The starting design is a 67-residue minibinder that lays its second helix against a helical surface of a putative acetyltransferase from Bacteroidota. Every structure and binding outcome here is predicted, and none is measured.

Target: MKITEASIADIKEITQLFYETIQEINSKDYPKDEIDDWSSWHEDVDRWAEEIVKFYFIVAKLDAKIVGIASLATDGYLDLMFVHKDFQRQGIAKKLLDEIEKKASEQQNDLIYSDVSITAKGFFEKYGFKVEKQQLKKSKEKELINFKMTKKMTKNNAW

Starting design: MSEETKEILLELGRLYRRLQAEAKRLKAEGREEEAFDVRIARAIVRIIIMLIYPLNGDPDFEKYLER

Computed backbone of the complex, before any changes:
């Protein structure tokens, strides 16, 4: 498995992964109307292109197939973490998180913070994130329950 | 902002709108995959506008996309 930075050429595969994973995996924790609202963000190609250009956006690949995505803003906001619906529970999310944490240290972020789904909450807790609060977060037309979660970064003493 | 930079932004805005119209036409014809590819091209034009925008001092670059 290789982890590399995404390119604009990856948008079609990335957005399909996002859509299908929300529809098939996250749907176990959210009602259909919220799932449809959330997953409809796959259509906003401008948003995806901007994120790929502006943020640390990585893809995990198996034999040229994108099987996971993650993104980290310059200020330490972990915006995206998704694993392909057919590749769940193979350690892909952990490997992506390790790269995100490495990048956060390189960016000298004091904190990684994220709005974490019900589906992903347990994963982030297992790897050292703390729940700061449960919230109702607006998507497009719907509001979804998720969790503000944070992880403090150990400062790099090498200066 | 120089007049040339402003003219470049206006040309890019026109291209953005033409690509938007093309994507809508392709979608209406049932050519979804081609429409999606055209939307990617449109997104690239938007990024170019966004990169130039801070140099012009105008806080609302969205107006170049909607004309």
């Amino acid at each position: 498995m290789k982890i590399t930075e995404a390119s604009i050429a990856d948008i079609k595969e990335i957005t399909q992964l996002f859509y299908e994973t929300i529809q098939e995996i996250n749907s176990k924790d959210y009602p259909k109307d919220e799932i449809d609202d959330w997953s409809s963000w796959h259509e906003d190609v401008d948003r995806w292109a901007e994120e790929i250009v502006k943020f640390y956006f990585i893809v995990a690949k198996l034999d040229a197939k994108i099987v996971g995505i993650a993104s980290l803003a310059t200020d330490g906001y972990l915006d995206l973490m998704f694993v392909h619906k057919d590749f769940q529970r193979q350690g892909i999310a952990k490997k992506l998180l390790d790269e995100i944490e490495k990048k956060a240290s390189e960016q000298q972020n004091d904190l990684i913070y994220s709005d974490v789904s019900i589906t992903a909450k347990g994963f982030f807790e297992k790897y050292g994130f703390k729940v700061e609060k449960q919230q109702l977060k607006k998507s497009k037309e719907k509001e979804l329950i998720n969790f503000k979660m944070t992880k403090k970064m150990t400062k790099n003493n090498a200066w | 902002m120089s007049e040339e930079t402003k003219e470049i932004l206006l040309e890019l805005g026109r291209l953005y709108r033409r690509l938007q119209a093309e994507a809508k036409r392709l979608k209406a014809e049932g050519r979804e995959e081609e429409a999606f590819d055209v939307r990617i091209a449109r997104a690239i034009v938007r990024i170019i506008i966004m990169l130039i925008y801070p140099l012009n001092g105008d806080p609302d670059f969205e107006k170049y996309l909607e004309r």

At one end of the interface, the binder's F36 rests on the target's I11, K12 and V45, while its E33 and D37 form salt bridges with K12. In the middle, the binder's R39, I40 and A43 gather around the target's V45, and its I44 meets I8. The target's acidic D46 takes a hydrogen bond from Y16, on the binder's first helix, and a salt bridge from R42. Farther along, the binder's R46, I47 and M50 cover the target's A49, E50, V53 and K54. Each candidate is made from the baseline, the best design up to that point, and compared with it.

The first candidate changes R to E at position 46, where the binder's arginine lies against the target's D46 and pairs with E50. Once this change is made, the predicted interaction is undermined, and no reliable pose emerges. The likely cause is electrostatic, since a negative side chain now faces two carboxylates. The baseline stands.

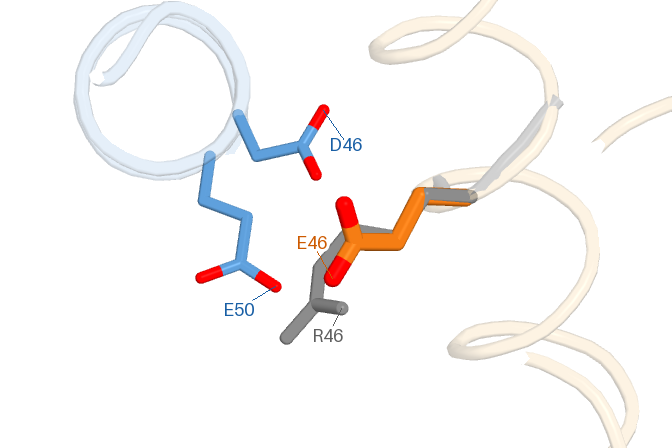
R to E at position 46, laid onto the earlier design's pose near the target's D46 and E50, with the old side chain gray, the new one orange and target residues blue. In every panel, a dashed line is a polar contact in that particular model; only those that persist from model to model count as bonds in the text.

The next candidate combines E to Y at position 32 with F to A at position 36. The glutamate has no steady partner, whereas the phenylalanine covers the target's I11, K12 and V45. The model estimates that the pair diminishes binding, and it cannot place the binder with confidence. Losing a broad nonpolar ring is a plausible cause, although the tyrosine may contribute. Neither change is kept.

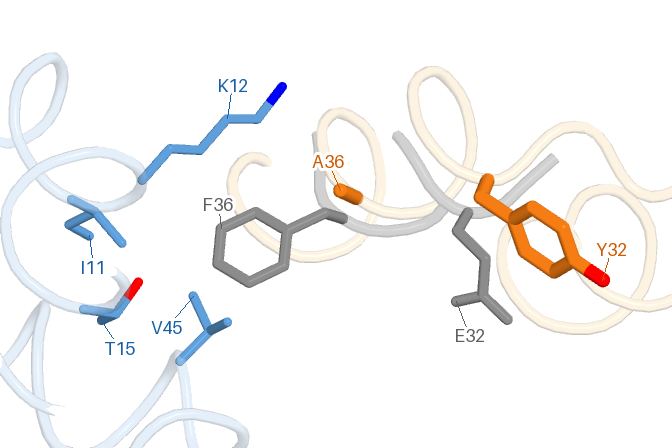
F to A at position 36 and E to Y at position 32, with the target's I11, K12, T15 and V45.

Another candidate pairs R to Y at position 46 with P to E at position 54. The arginine touches the target's D46 and E50, and the proline has no lasting contact. Predicted binding is better than that of the baseline. The binder's Y46 lies across both acids and hydrogen-bonds to E50, while its E54 forms a salt bridge with the target's K54. In this pose, the binder's D37, R39 and I44 lose their contacts with K12, V45 and I8, respectively. The new interactions may outweigh those losses, and removing proline may steady the helix, but the two changes cannot be credited separately. Both enter the baseline.

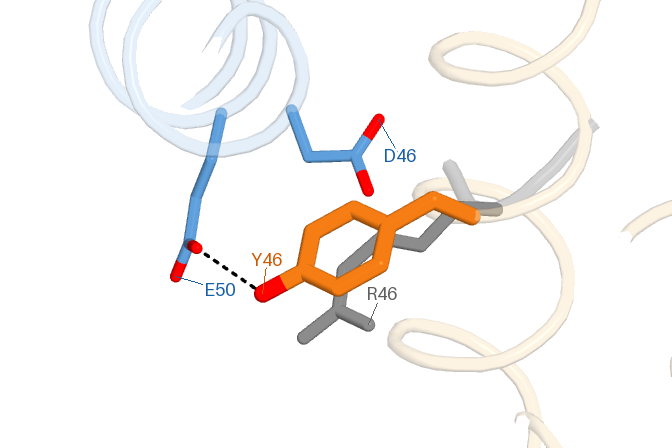
R to Y at position 46, with the target's D46 and E50.

A to V at position 43 concerns an alanine in the middle of the second helix, set against the target's V45 and D46. The computed call is that binding is sharply down, with no dependable pose. The surfaces probably approach so closely here that a methyl group fits and a branched side chain does not. Valine is also less suited to helices. The alanine stays.

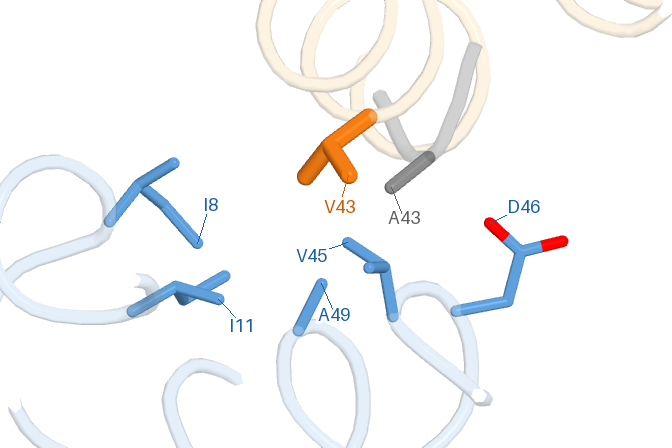
A to V at position 43, with the target's I8, I11, V45, D46 and A49.

Y to A at position 53 replaces a second-helix tyrosine that has no steady contact with the target. This variant is predicted to bind more tightly than the baseline. The alanine has no steady contact either, so the interface offers no direct explanation, though alanine's preference for helices could help. The change is carried forward.

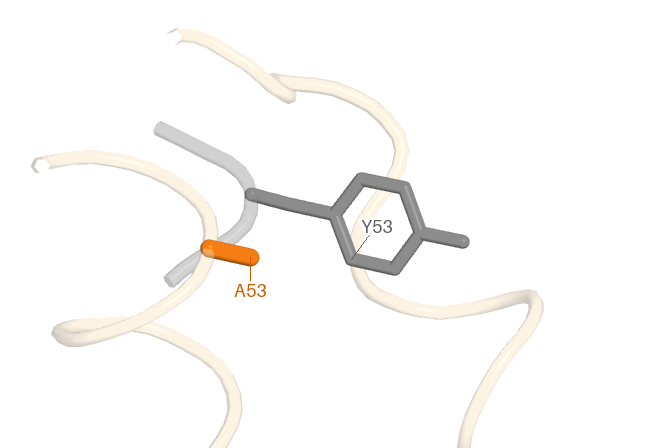
Y to A at position 53, with no target residue close enough to be drawn.

The following candidate carries Y to F at position 16, F to M at position 36 and Y to W at position 46. In the baseline, Y16 hydrogen-bonds to the target's D46, F36 rests on K12 and V45, and Y46 lies on D46 and bonds to E50. With these changes, the modelled interaction is severely undermined and no pose is trustworthy. Both hydroxyls that serve the target's acids are gone, and a flat ring has become a flexible chain. Any of these could matter, and all three changes are dropped.

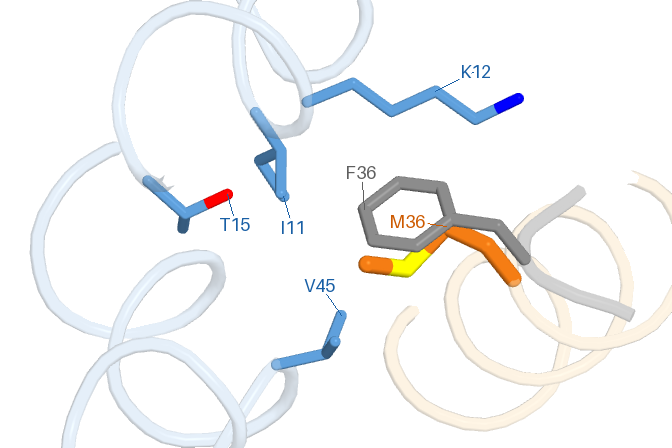
F to M at position 36, with the target's I11, K12, T15 and V45.

Next come Y to G at position 16, R to Y at position 39 and I to V at position 44. The tyrosine bonds to the target's D46, the arginine again lies on V45 in the current baseline, and the isoleucine only grazes I8. The model estimates that the combination greatly diminishes binding, and it finds no convincing arrangement. Glycine removes a hydrogen-bond donor and may loosen the first helix, but the other changes could share the responsibility. The baseline is retained.

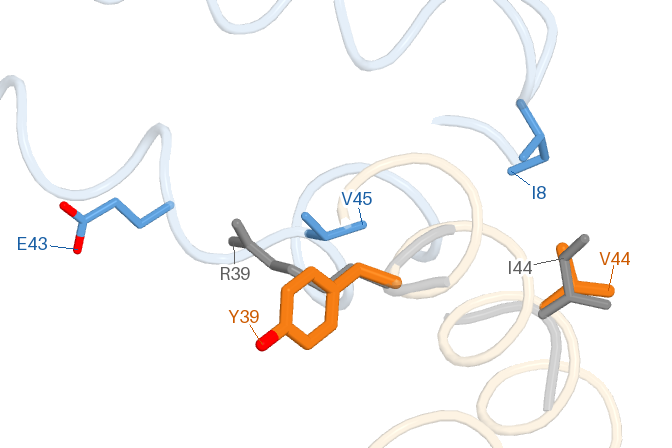
R to Y at position 39 and I to V at position 44, with the target's I8, E43 and V45.

A further candidate makes R to K at position 42, I to V at position 47 and M to R at position 50. The binder's R42 pairs with the target's D46, its I47 covers A49, E50 and V53, and its M50 lies on E50 and K54. Predicted binding is much worse than that of the baseline. K42 preserves the salt bridge, but the shorter V47 no longer reaches V53. R50 pairs with E50 while bringing positive charge close to the target's K54, and the binder's Y46 loses its hydrogen bond to E50. Reduced packing, repulsion and competition for E50 may all contribute. None of the changes is adopted.

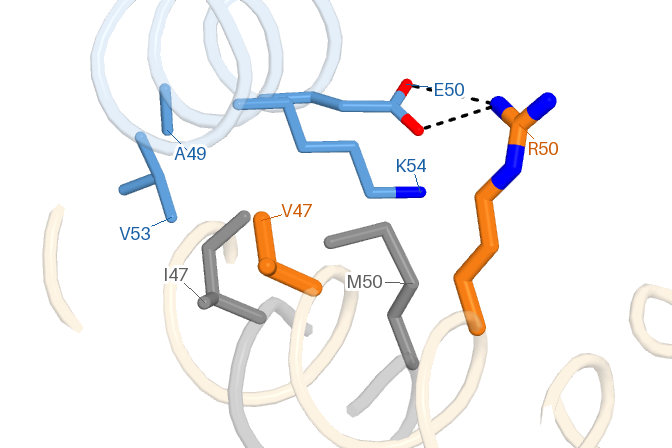
I to V at position 47 and M to R at position 50, with the target's A49, E50, V53 and K54.

M to G at position 50 alters only the methionine that spans the target's E50 and K54. Here the prediction is that binding is steeply down. Glycine makes no steady contact, and the bond from the binder's Y46 to E50 disappears as well. Methionine probably covers the hydrocarbon stems of the two charged residues and helps hold E50 in place, while glycine may also weaken the helix. The methionine remains.

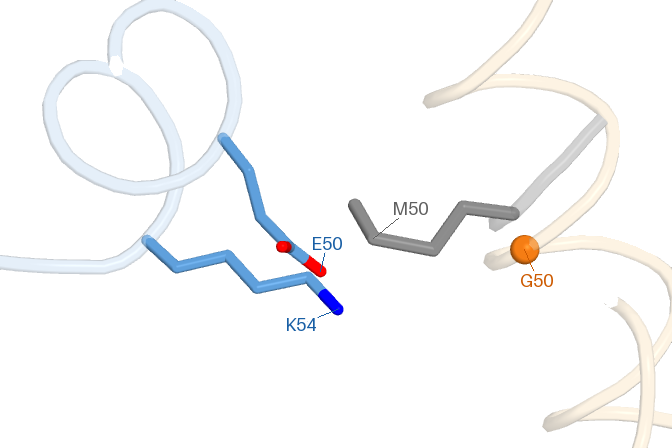
M to G at position 50, with the target's E50 and K54.

The next candidate brings together E to K at position 33, R to K at position 42 and A to R at position 43. The original residues pair with the target's K12, pair with D46, and sit against V45 and D46, respectively. The variant is expected to bind far less tightly than the baseline, and its placement is unresolved. Lysine at 33 would face a like charge, and arginine at 43 would crowd a spot where even valine fares badly. Lysine at 42 has already kept its salt bridge once, so it seems the least likely cause. The set is discarded.

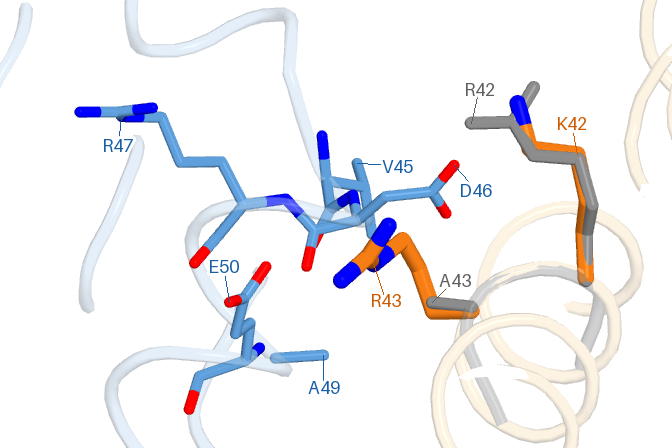
A to R at position 43 and R to K at position 42, laid onto the earlier design's pose, with the target's V45, D46, R47, A49 and E50.

E to D at position 33 is then joined with A to P at position 43, affecting the salt bridge to the target's K12 and the close contact with V45 and D46. Once both are made, the predicted interaction is badly undermined, leaving no credible pose. Aspartate keeps the charge with a shorter reach. Proline is the stronger suspect, because it breaks backbone hydrogen bonding in the middle of the binding helix. The baseline is unchanged.

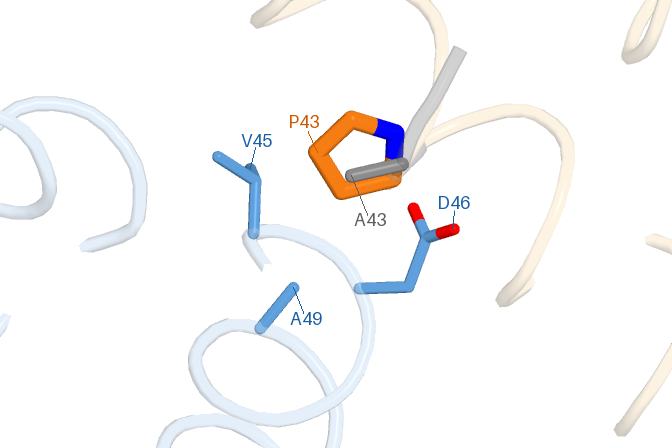
A to P at position 43, with the target's V45, D46 and A49.

A to V at position 43 comes up again, now in the baseline that carries A53, with the alanine still against the target's V45 and D46. The model estimates that binding is greatly diminished, and again it settles on no reliable pose. The repeat supports the inference that there is little spare room here, and the valine is rejected.

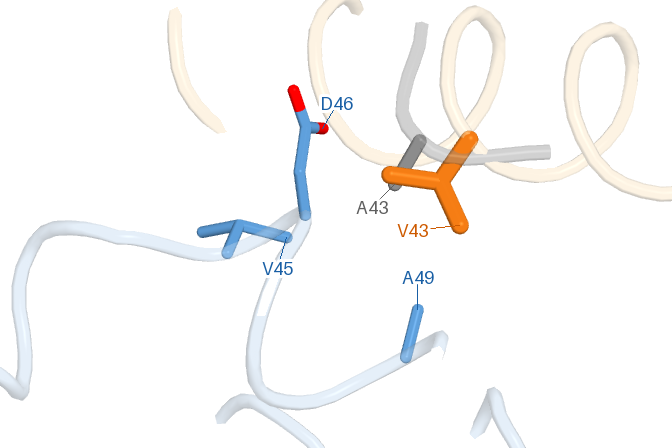
A to V at position 43, with the target's V45, D46 and A49.

R to L at position 39 replaces an arginine that leans on the target's V45. Predicted binding is better than that of the baseline. Leucine keeps that contact, and the binder's F36 regains its contact with the target's I11. A compact, nonpolar side chain that favors helices plausibly suits a valine neighbor better than a long charged one does. L39 joins the baseline.

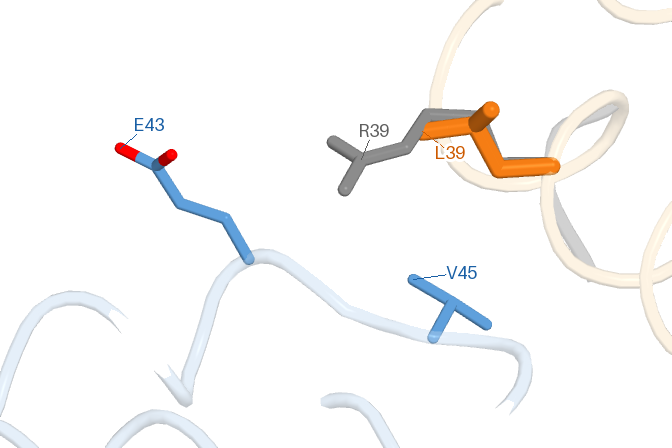
R to L at position 39, with the target's E43 and V45.

E to H at position 32 exchanges a second-helix residue that has no regular partner on the target. The computed call is that binding is essentially flat. Histidine also finds no partner, which suggests that this position contributes little to recognition. The baseline keeps its glutamate.

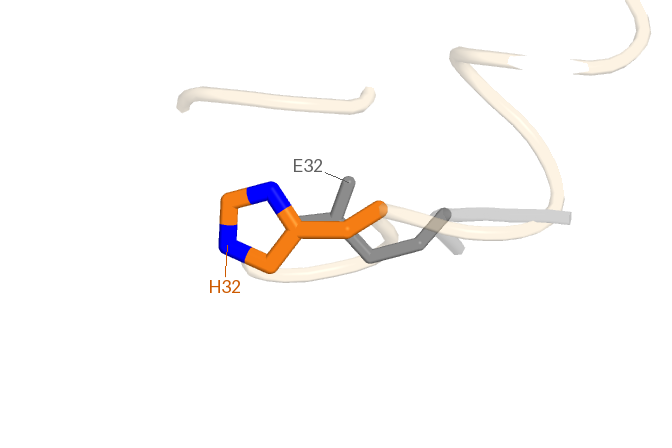
E to H at position 32, with no target residue close enough to be drawn.

Another candidate combines E to P at position 3 with M to R at position 50. The glutamate, in the first helix, makes no steady target contact, while the methionine lies on the target's E50 and K54. This variant is predicted to bind much less tightly than the baseline. The proline stays out of the interface. As before, R50 pairs with E50 but sits near the positive K54, and the binder's Y46 loses its hydrogen bond. The recurring pattern points toward the arginine, although it is never tested alone. Neither change is kept.

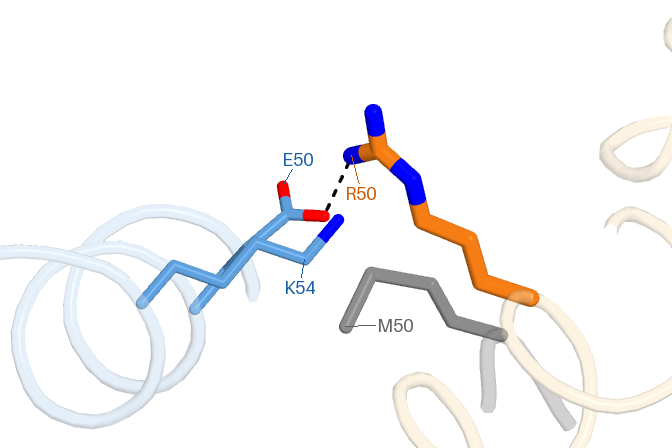
M to R at position 50, with the target's E50 and K54.

Next are E to W at position 33, F to D at position 36 and Y to K at position 46. The binder's E33 now only brushes the target's K12, its F36 covers I11, K12 and V45, and its Y46 lies on D46 and bonds to E50. After these changes, the modelled interaction is heavily undermined, and no well-defined complex results. A carboxylate on the nonpolar patch is probably costly. Lysine at 46 would complement the nearby acids, but any benefit is hidden in this combination. The baseline holds.

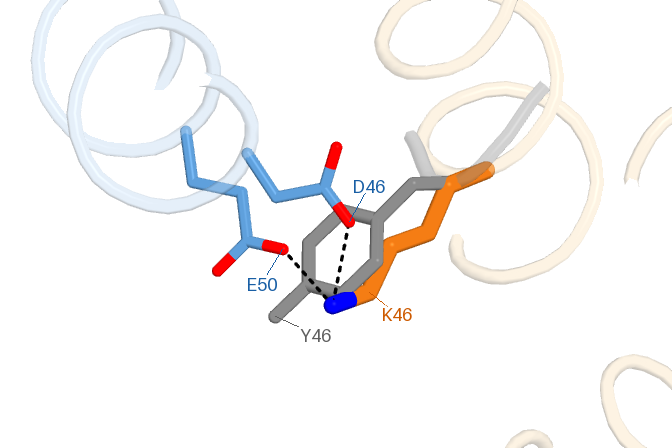
Y to K at position 46, with the target's D46 and E50.

The candidate that follows has K to R at position 6, A to L at position 41 and E to K at position 62. These lie in the binder's first, second and third helices, and none holds a steady contact with the target. The model estimates that together they boost binding. The new residues make no steady contacts either, and the binder's I40 loses a contact with the target's I11, so the contacts do not explain the gain. All three are carried forward.

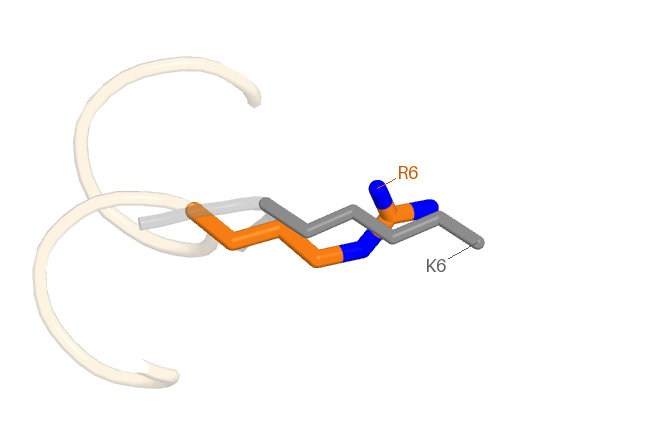
K to R at position 6, with no target residue close enough to be drawn.

This candidate is the best design overall. It is predicted to bind far better than the start, with a confidently modelled interface, and it differs by R6, L39, L41, Y46, A53, E54 and K62.

Final design: MSEETREILLELGRLYRRLQAEAKRLKAEGREEEAFDVLILRAIVYIIIMLIAELNGDPDFKKYLER

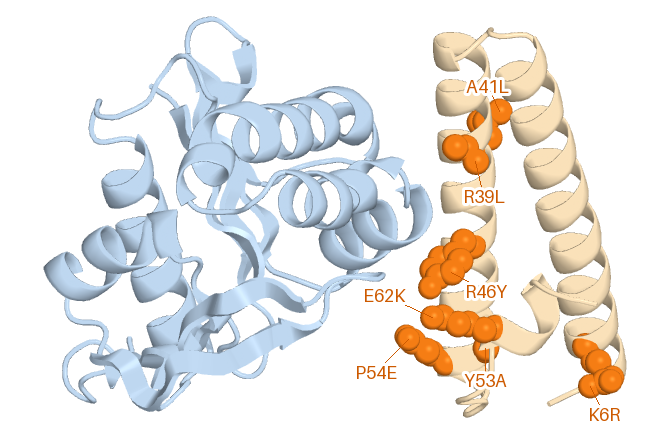
The whole final complex, with the target pale blue, the binder pale orange and the side chains that differ from the start as orange spheres.

For this target, the predictions favor a helix with nonpolar contacts along its length and complementary charges at its ends. The binder's F36 and L39 suit the patch around the target's V45, with F36 also reaching I11, while I44 meets I8 and I47 reaches A49 and V53. The clearest evidence from single changes supports leucine at 39, a small alanine at 43 and a long, uncharged methionine at 50, across the target's E50 and K54.

The target's D46 and E50 are served by donors, namely the binder's Y16, R42 and Y46. Its K12 and K54 are met by acids, the binder's E33 and D37 at one end and E54 at the other. Support for most of these polar choices, and for F36 and I47, comes from modelled contacts and combined changes, so their individual worth is less certain.

The predictions argue against an acid at 46, added bulk at 43 and glycine at 50. More tentatively, they disfavor proline at 43, arginine at 50, and the loss of the ring at 36 or the hydroxyl at 16. Positions outside the interface also deserve attention, since alanine at 53 and the combined changes at 6, 41 and 62 improve predicted binding without steadily touching the target.